Interviewer: The target is AlpA, a phage transcriptional regulator from Pseudomonadota, and the binder is a nanobody.
Target sequence: MHVVHSARPVVPRDRLLRLSDVEAATGCKKSTIYKLMKEGKFPACVRITSRMVAWPETAVLTWVQARIQGQQVA
Starting nanobody: EVQLVESGGGLVQPGGSLRLSCAASGYTLDDLAVGWYRQAPGKGREFVAAINYKGNTFYADSVKGRFTISRDNSKNTVYLQMNSLRAEDTAVYYCAAYNFDYGIETYWGQGTQVTVSS

This is the structural model for those sequences.
């Protein structure tokens, strides 16, 4: 297969979640999500447009998994 | 003490349906998120679906369109309707209840076995 030089490799997998999906997946309120981001304790969002952000699904679900496991230990 | 009890598991043929329940006692689910997780033999625990206190839902790609999570706060119960079941859905299904806003500990049920076999 001949590959014409495209500007970027294709990322095959990670779905981008909007805020409502993040609220559903984490159970956190909007204010808590942004507070944790400001504190560096939540995955960073990516900018889709000048006015829109989203979160990688894998990062959000990994964060939830870590919280669930950490609370069992604590 | 908060307790979560899963029920509704069982043996079902491919293409069949099951409805799992996660009933809470000792605390209301009104302010909690509830997630369903599953674990097949020899694998780690995998996210399936979640519903937050407002009723917003989120699904893993592998179950989207086939599974539906819902909550009934008057019965203190969350449901997972599983349609079009496949062999790869075979696992022990666990519900978890949590609220990271309040620092409440995550509560887990004991699990219910779902087996999809012809």
């Amino acid at each position: 297969m001949h590959v014409v030089h495209s500007a970027r490799p294709v990322v095959p997998r990670d779905r981008l979640l909007r805020l409502s999906d993040v609220e559903a997946a984490t159970g956190c309120k909007k204010s808590t999500i942004y507070k944790l981001m400001k504190e560096g304790k939540f995955p960073a969002c990516v900018r889709i447009t000048s006015r829109m952000v989203a979160w990688p699904e894998t990062a959000v679900l990994t964060w939830v998994q870590a919280r669930i496991q950490g609370q069992q230990v604590a | 003490e908060v307790q979560l009890v899963e029920s509704g598991g069982g043996l079902v043929q491919p293409g069949g349906s099951l409805r799992l329940s996660c009933a809470a006692s000792g605390y209301t689910l009104d302010d909690l998120a509830v997630g369903w997780y599953r674990q097949a033999p020899g694998k780690g625990r995998e996210f399936v679906a979640a519903i937050n206190y407002k009723g917003n839902t989120f699904y893993a790609d592998s179950v989207k369109g086939r599974f539906t999570i819902s909550r009934d706060n008057s019965k203190n119960t969350v449901y997972l309707q599983m349609n079009s079941l496949r062999a790869e859905d075979t696992a022990v299904y666990y519900c978890a209840a949590y609220n990271f806003d309040y620092g409440i500990e995550t509560y887990w049920g004991q699990g219910t076995q779902v087996t999809v076999s012809s």
The structures and binding outcomes discussed here are all computed, and none has been measured. The first step makes three substitutions in the starting design, which is the current lead: Y53F and Y59W in the second CDR loop, and F100Y in the third. How does the trio fare?

Designer: It is predicted to impair binding severely, so the starting design stays the current lead. Counting residues straight along each chain, the binder's Tyr53 lies against the target's Lys29, while its Phe100 packs among the target's Cys28, Trp63 and Arg67. Tyr59 has no steady contact. The triple variant gets no reliable placement on the target, so there are no new contacts to compare. With three changes made at once, the blame can't be assigned.

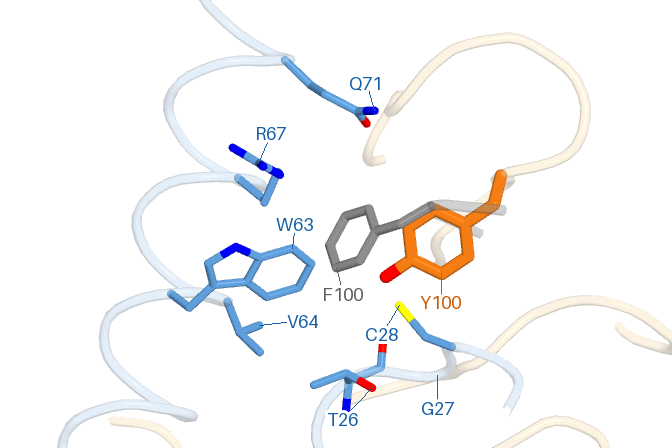
F100Y laid onto the earlier design's pose, with the old side chain in gray, the new one in orange and target residues, including Cys28, Trp63 and Arg67, in blue. Throughout, dashed lines are the polar contacts of just the one model drawn; a bond that most other predictions lack is treated as absent in the text.

Interviewer: The next step is a single substitution, A33G, in the first CDR loop. It removes one methyl group. Does that matter?

Designer: The variant ranks worse than the current lead, which is kept. Ala33 makes only slight contact with the target's Gly27, and the glycine version has no dependable modelled pose. Glycine makes a loop more flexible, which may contribute, but so light a contact doesn't really explain the result.

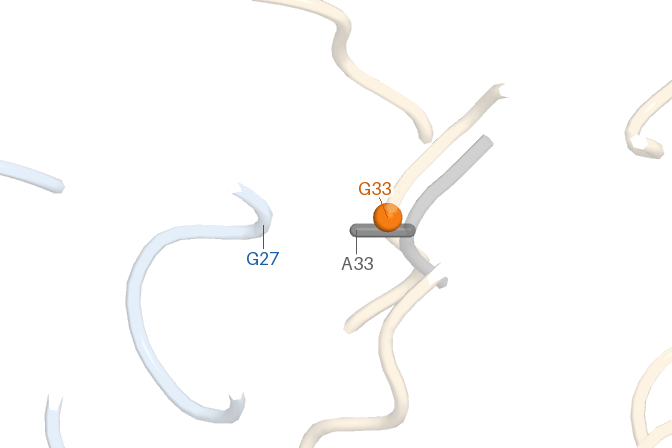
A33G, with the target's Gly27.

Interviewer: Now F100S, on its own. A large aromatic side chain becomes a small polar one. What is the result?

Designer: It is a much poorer predicted binder, and Phe100 stays. In the current lead, that ring fills the space beside the target's Cys28, Trp63 and Arg67. With serine, the model no longer settles on a trustworthy pose. The likely reason is size and polarity: serine is too small and too polar to replace the ring's packing.

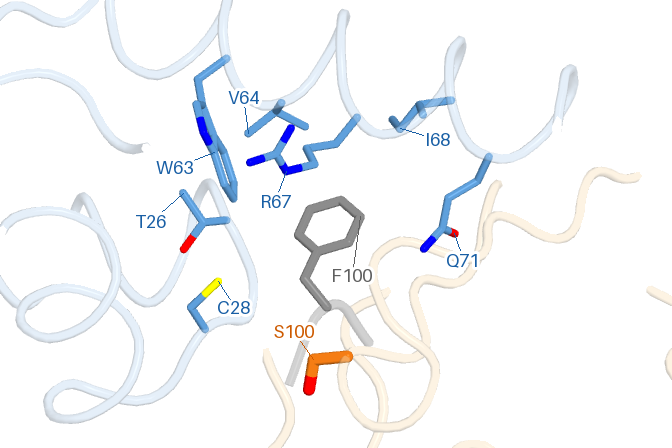
F100S laid onto the earlier design's pose, near the target's Cys28, Trp63, Val64 and Arg67.

Interviewer: Back to the second CDR loop for Y53I, which replaces an aromatic residue with a branched aliphatic one. Better or worse?

Designer: Far inferior by the score, so the current lead is unchanged. Tyr53 rests against the target's Lys29, and no confident arrangement emerges with isoleucine there. Isoleucine is greasy but has neither the flat ring nor the hydroxyl of tyrosine, and that loss may be what hurts.

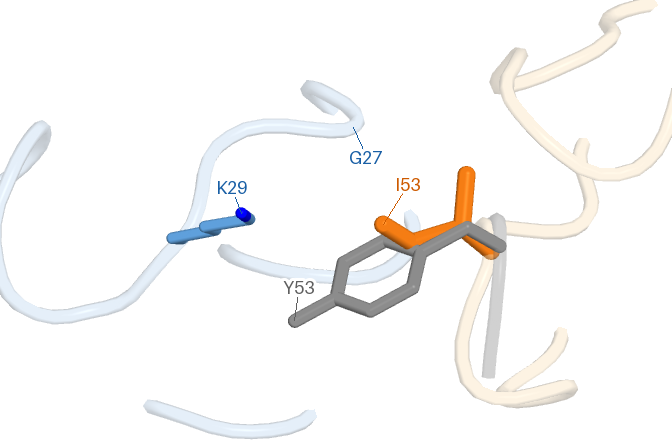
Y53I laid onto the earlier design's pose, with the target's Gly27 and Lys29.

Interviewer: Next is T106S, in the third CDR loop. The hydroxyl stays and a methyl goes. What does the prediction say?

Designer: This one is predicted to bind more tightly, and it becomes the current lead, so Ser106 is carried forward. The contacts give a mixed account. Thr106 packs on the target's Ile68 and hydrogen-bonds to Gln71 through both its backbone and its side chain. Ser106 keeps the Ile68 contact but loses both bonds. Elsewhere, the binder's Tyr98 gains a hydrogen bond to the backbone of the target's Ala25, while the binder's Lys54 loses its salt bridge with Glu23. The Tyr98 bond may help, but these changes don't clearly account for the gain.

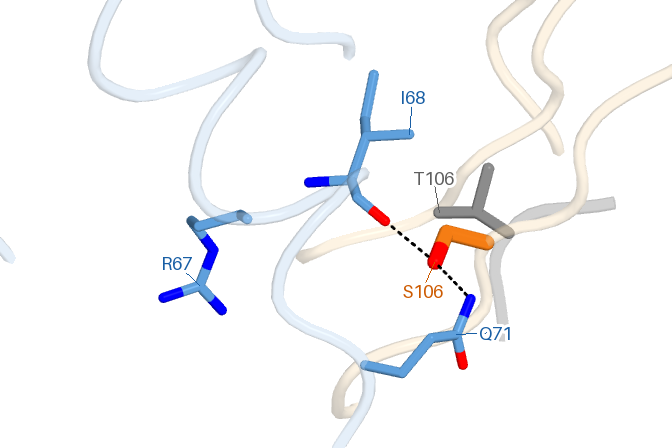
T106S, with the target's Arg67, Ile68 and Gln71.

Interviewer: Three substitutions follow on that lead: Y59V in the second CDR loop, with Y98F and D101N in the third. Where does that leave the design?

Designer: Predicted to bind far more weakly, so none of the three is kept. Before the change, the side chain of Tyr98 bonds to the backbone of the target's Ala25 and packs on Val64 and Ile68. Asp101 bonds to the backbone of Lys29 and to Thr32. Tyr59 reaches Arg15 through its own backbone. The triple variant has no confident pose. Y98F removes a hydroxyl and D101N a negative charge beside a lysine, so either could plausibly hurt, but the step doesn't separate them.

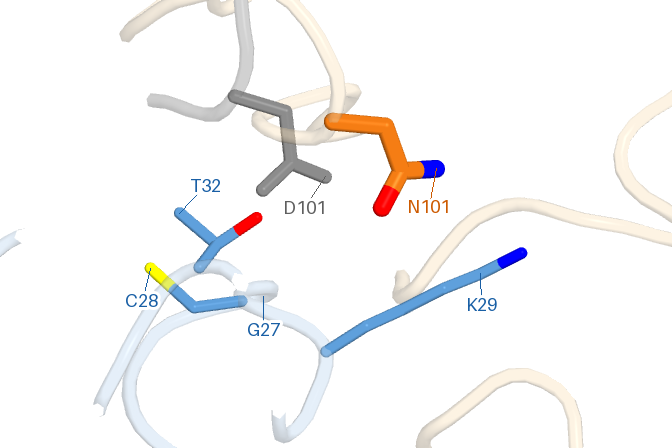
D101N, with the target's Gly27, Cys28, Lys29 and Thr32.

Interviewer: F100Y returns, this time alone and on the newer lead. It keeps the ring and adds a hydroxyl. Is it tolerated?

Designer: No, it ranks far worse, and Phe100 remains. This isolates a change that was bundled with others in the first step. The phenylalanine packs on the target's Cys28, Trp63 and Arg67, whereas the tyrosine variant can't be placed with confidence. The added polar group probably sits poorly in a spot that suits a plain hydrophobic ring.

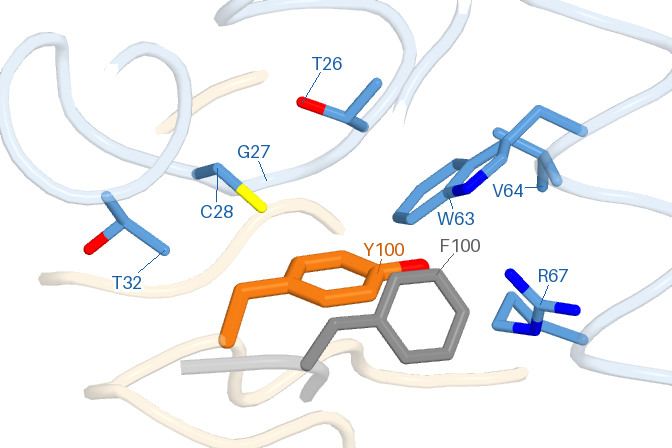
F100Y on the newer lead, with the target's Cys28, Lys29, Trp63, Val64 and Arg67 among the residues drawn.

Interviewer: N52H, in the second CDR loop, puts an imidazole ring in place of a compact amide. How does it do?

Designer: It is predicted to impair binding by a large margin, so Asn52 stays. Its side chain hydrogen-bonds to the backbone of the target's Glu23 and packs on Ala24. The histidine variant yields no pose worth trusting. Perhaps the bulkier ring can't take over the role of the smaller amide.

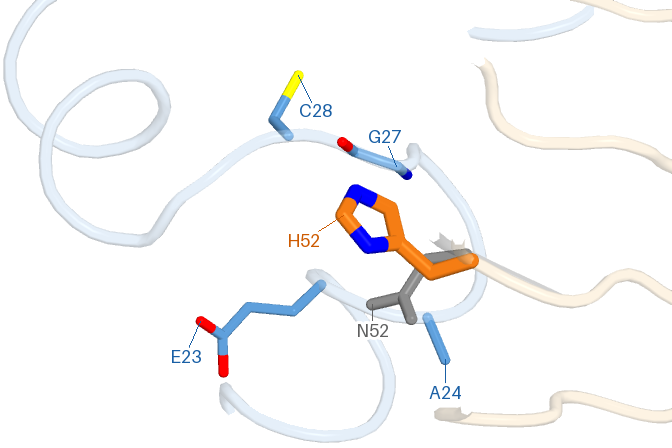
N52H laid onto the earlier design's pose, near the target's Glu23, Ala24, Gly27 and Cys28.

Interviewer: Position 53 comes up again with Y53Q. This time the replacement is polar. Does that change the picture?

Designer: Not at all: it is a much poorer predicted binder, and Tyr53 is retained. The starting contact is again with the target's Lys29, and again the variant lacks a credible pose. Isoleucine is nonpolar and glutamine is polar, yet both fail in the prediction. What they share is the absence of an aromatic ring, which is the simplest inference.

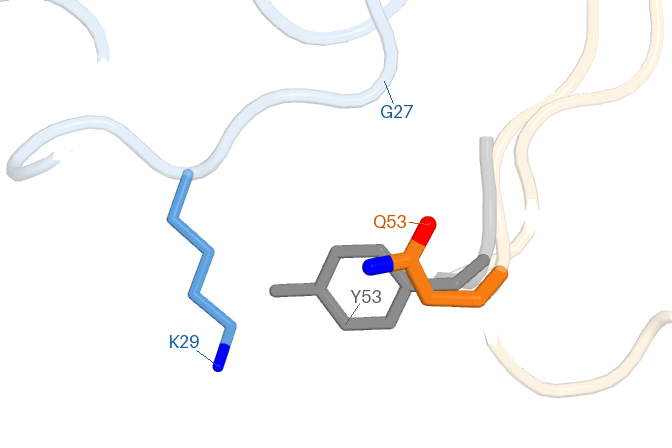
Y53Q laid onto the earlier design's pose, with the target's Gly27 and Lys29.

Interviewer: Another trio: L32Y and A33G in the first CDR loop, plus S106T, which restores the original threonine. What comes of it?

Designer: The combination ranks worse, so the current lead keeps Leu32, Ala33 and Ser106. Here the pose holds. Residue 32 has no steady target contact before or after, and residue 33 still only grazes Gly27. Thr106 stays on Ile68 and regains a side-chain hydrogen bond to Gln71. That extra bond evidently doesn't rescue the trio, and the contacts don't show why it falls short.

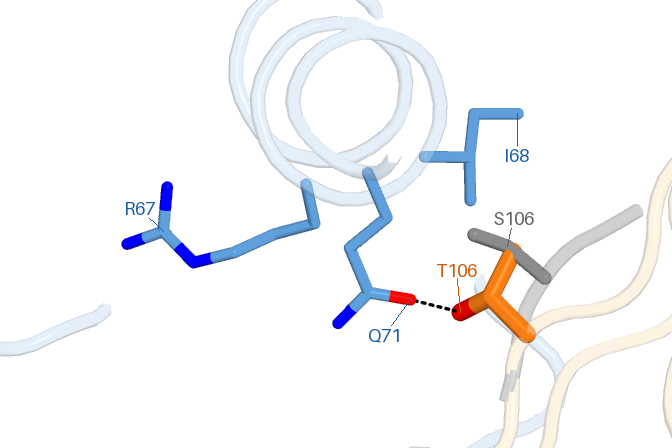
S106T, with the target's Arg67, Ile68 and Gln71.

Interviewer: Now A33Y, Y59D and F100H together, one in each CDR loop. The outcome?

Designer: Far inferior by the score, and all three are dropped. Ala33 barely meets Gly27, Tyr59 bonds to Arg15 through its backbone, and Phe100 holds its place against Cys28, Trp63 and Arg67. The variant has no reliable pose. Histidine is more polar than phenylalanine, which may count against it, but the other two substitutions could contribute as well.

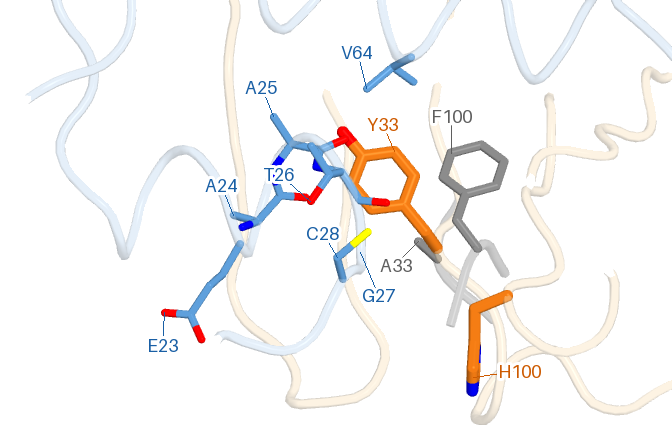
A33Y and F100H laid onto the earlier design's pose, with the target's Ala24, Ala25, Gly27, Cys28 and Val64 among the residues drawn.

Interviewer: The following step combines A50G and Y59W in the second CDR loop with F100I in the third. Does a nonpolar residue at 100 fare any differently?

Designer: The set is predicted to bind much more weakly, leaving the current lead in place. Ala50 lightly touches the target's Ala24 and Ala25, Tyr59 has its backbone bond to Arg15, and Phe100 has its usual packing. None of this can be traced into the variant, which lacks a confident pose. Isoleucine is hydrophobic but not aromatic, so the missing ring may matter, though the step doesn't isolate it.

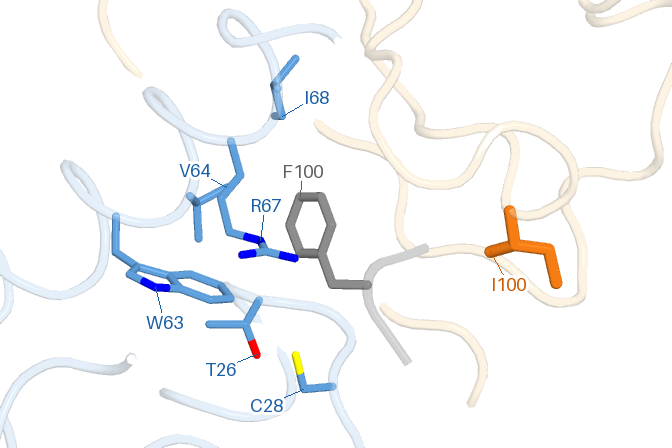
F100I laid onto the earlier design's pose, near the target's Cys28, Trp63, Val64 and Arg67.

Interviewer: And F100P, alone? Proline is also nonpolar, but it is small and rigid.

Designer: That ranks far worse too, so Phe100 is still carried. Its contacts with the target's Cys28, Trp63 and Arg67 have no dependable counterpart in the proline variant. Proline offers much less surface than phenylalanine and no aromatic ring, a reasonable explanation for the drop.

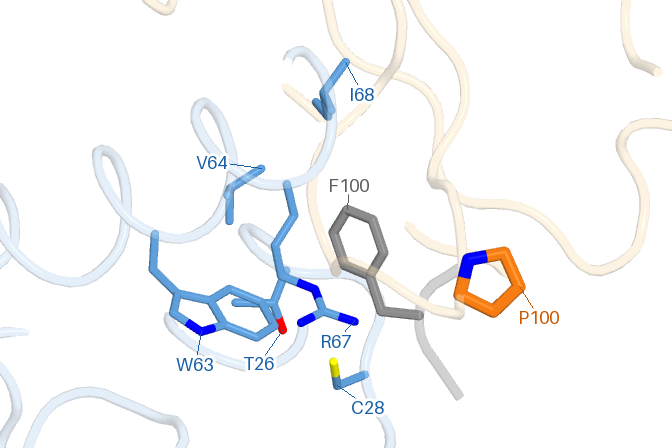
F100P laid onto the earlier design's pose, near the target's Cys28, Trp63, Val64 and Arg67.

Interviewer: Next come N56E and F58L in the second CDR loop, with G103E in the third. Two new acids and a smaller hydrophobe: what do they do?

Designer: Together they are predicted to improve binding, and all three enter the current lead. Locally, that is surprising. Glu56 sits near the target's Glu23, a like charge, and Leu58 keeps only Leu17 and Asp21 from the wider set Phe58 touches. Glu103 just reaches Arg67, an opposite charge. Elsewhere, Lys54 regains its salt bridge with Glu23, and Phe100 adds contacts with Thr26 and Val64. Tyr37 loses Ile68, and Tyr53 loses Lys29. The better-placed charges may help, but credit can't be divided among the three.

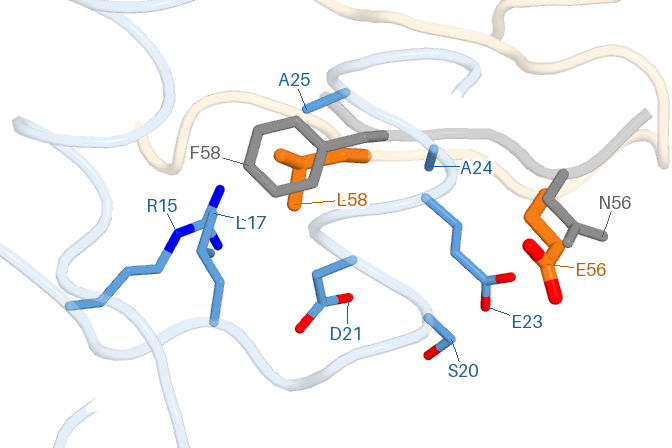
N56E and F58L, with the target's Leu17, Asp21, Glu23 and Ala24 among the residues drawn.

Interviewer: L32Y was part of an earlier trio. Now it is tried alone on this lead. What happens?

Designer: It is a better predicted binder, so Tyr32 joins the current lead. Neither Leu32 nor Tyr32 has a steady target contact, so any benefit must be indirect. Tyr37 recovers its packing on Ile68, and Asp101 gains a salt bridge with Lys29. Against that, Phe100 loses Thr26, Asp101 loses its packing on Thr32, and a backbone-to-backbone hydrogen bond between Ser106 and the target's Gln69 disappears. The contacts leave the cause open.

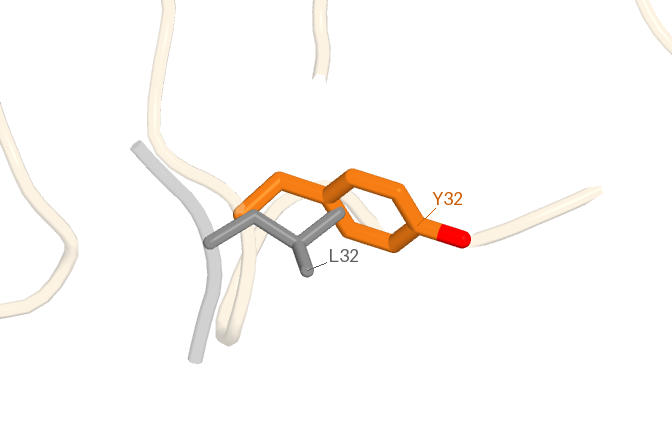
L32Y, with no target residue close enough to be drawn.

Interviewer: Then N52L and L58V in the second CDR loop, with S106N in the third. Does the lead move?

Designer: It does not; the trio is predicted to impair binding greatly. Asn52 bonds to the backbone of Glu23 and packs on Glu23 and Ala24, Leu58 packs on Leu17 and Asp21, and Ser106 packs on Ile68. The variant has no confident pose. Leucine can't make a side-chain hydrogen bond as asparagine does, which is one plausible cause, but the three effects remain entangled.

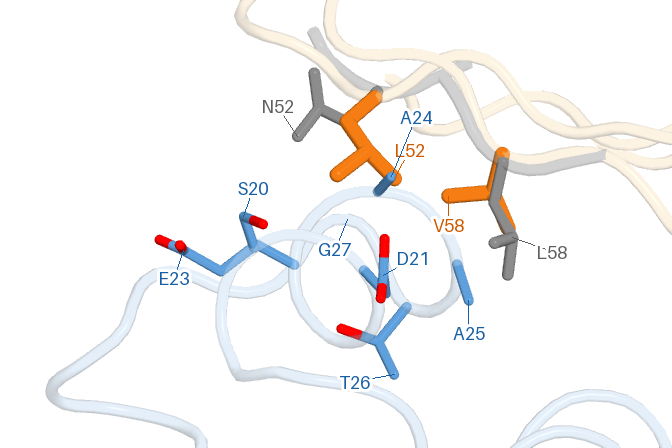
N52L and L58V laid onto the earlier design's pose, with the target's Asp21, Glu23, Ala24 and Ala25 among the residues drawn.

Interviewer: So which design is the overall best?

Designer: The lead set by L32Y. It carries L32Y, N56E, F58L, G103E and T106S, and is predicted to bind far more tightly than the starting design.
Final nanobody: EVQLVESGGGLVQPGGSLRLSCAASGYTLDDYAVGWYRQAPGKGREFVAAINYKGETLYADSVKGRFTISRDNSKNTVYLQMNSLRAEDTAVYYCAAYNFDYEIESYWGQGTQVTVSS

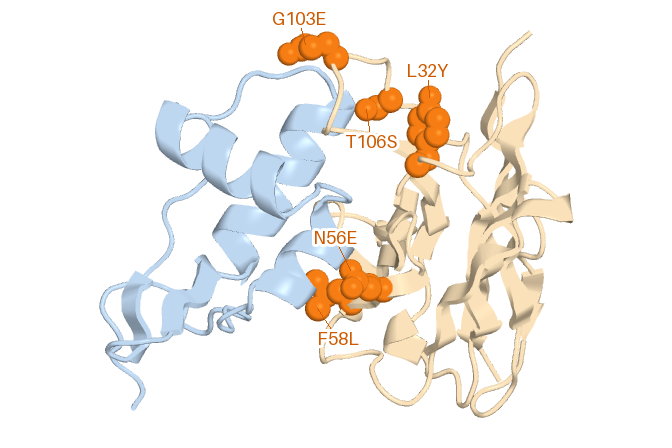
The whole final complex, with the target in pale blue, the binder in pale orange and the side chains that differ from the start as orange spheres.

Interviewer: What does this target want from a binder?

Designer: The predictions favor an aromatic, nonpolar anchor at position 100, against the target's Cys28, Trp63, Val64 and Arg67. Tyrosine, serine and proline each fail there alone, while histidine and isoleucine fail only in company.

At 52, they favor asparagine, whose side chain bonds to the backbone of Glu23. Histidine alone does badly, as does leucine within a trio. At 53, keep tyrosine over isoleucine or glutamine, although the final model shows no steady contact for it, so its role is unclear.

Tyr98 and Asp101 look valuable for their bonds to the backbones of Ala25 and Lys29, and Asp101 also pairs its charge with Lys29. They were altered only together with Y59V, so that advice is tentative. Asp61, never varied, forms a salt bridge with Arg15.

Near Ile68, serine at 106 is preferred to threonine, even at the cost of bonds to Gln71. Leucine at 58 is acceptable within its winning set. Tyrosine at 32 helps without touching the target, while glycine at 33 is best avoided.

In short, the predictions favor keeping the ring at 100 and the amide at 52, placing acids near Lys29 and Arg15, and being wary of acids beside Glu23: Glu56 is tolerated in a winning combination, but has not been shown to help by itself.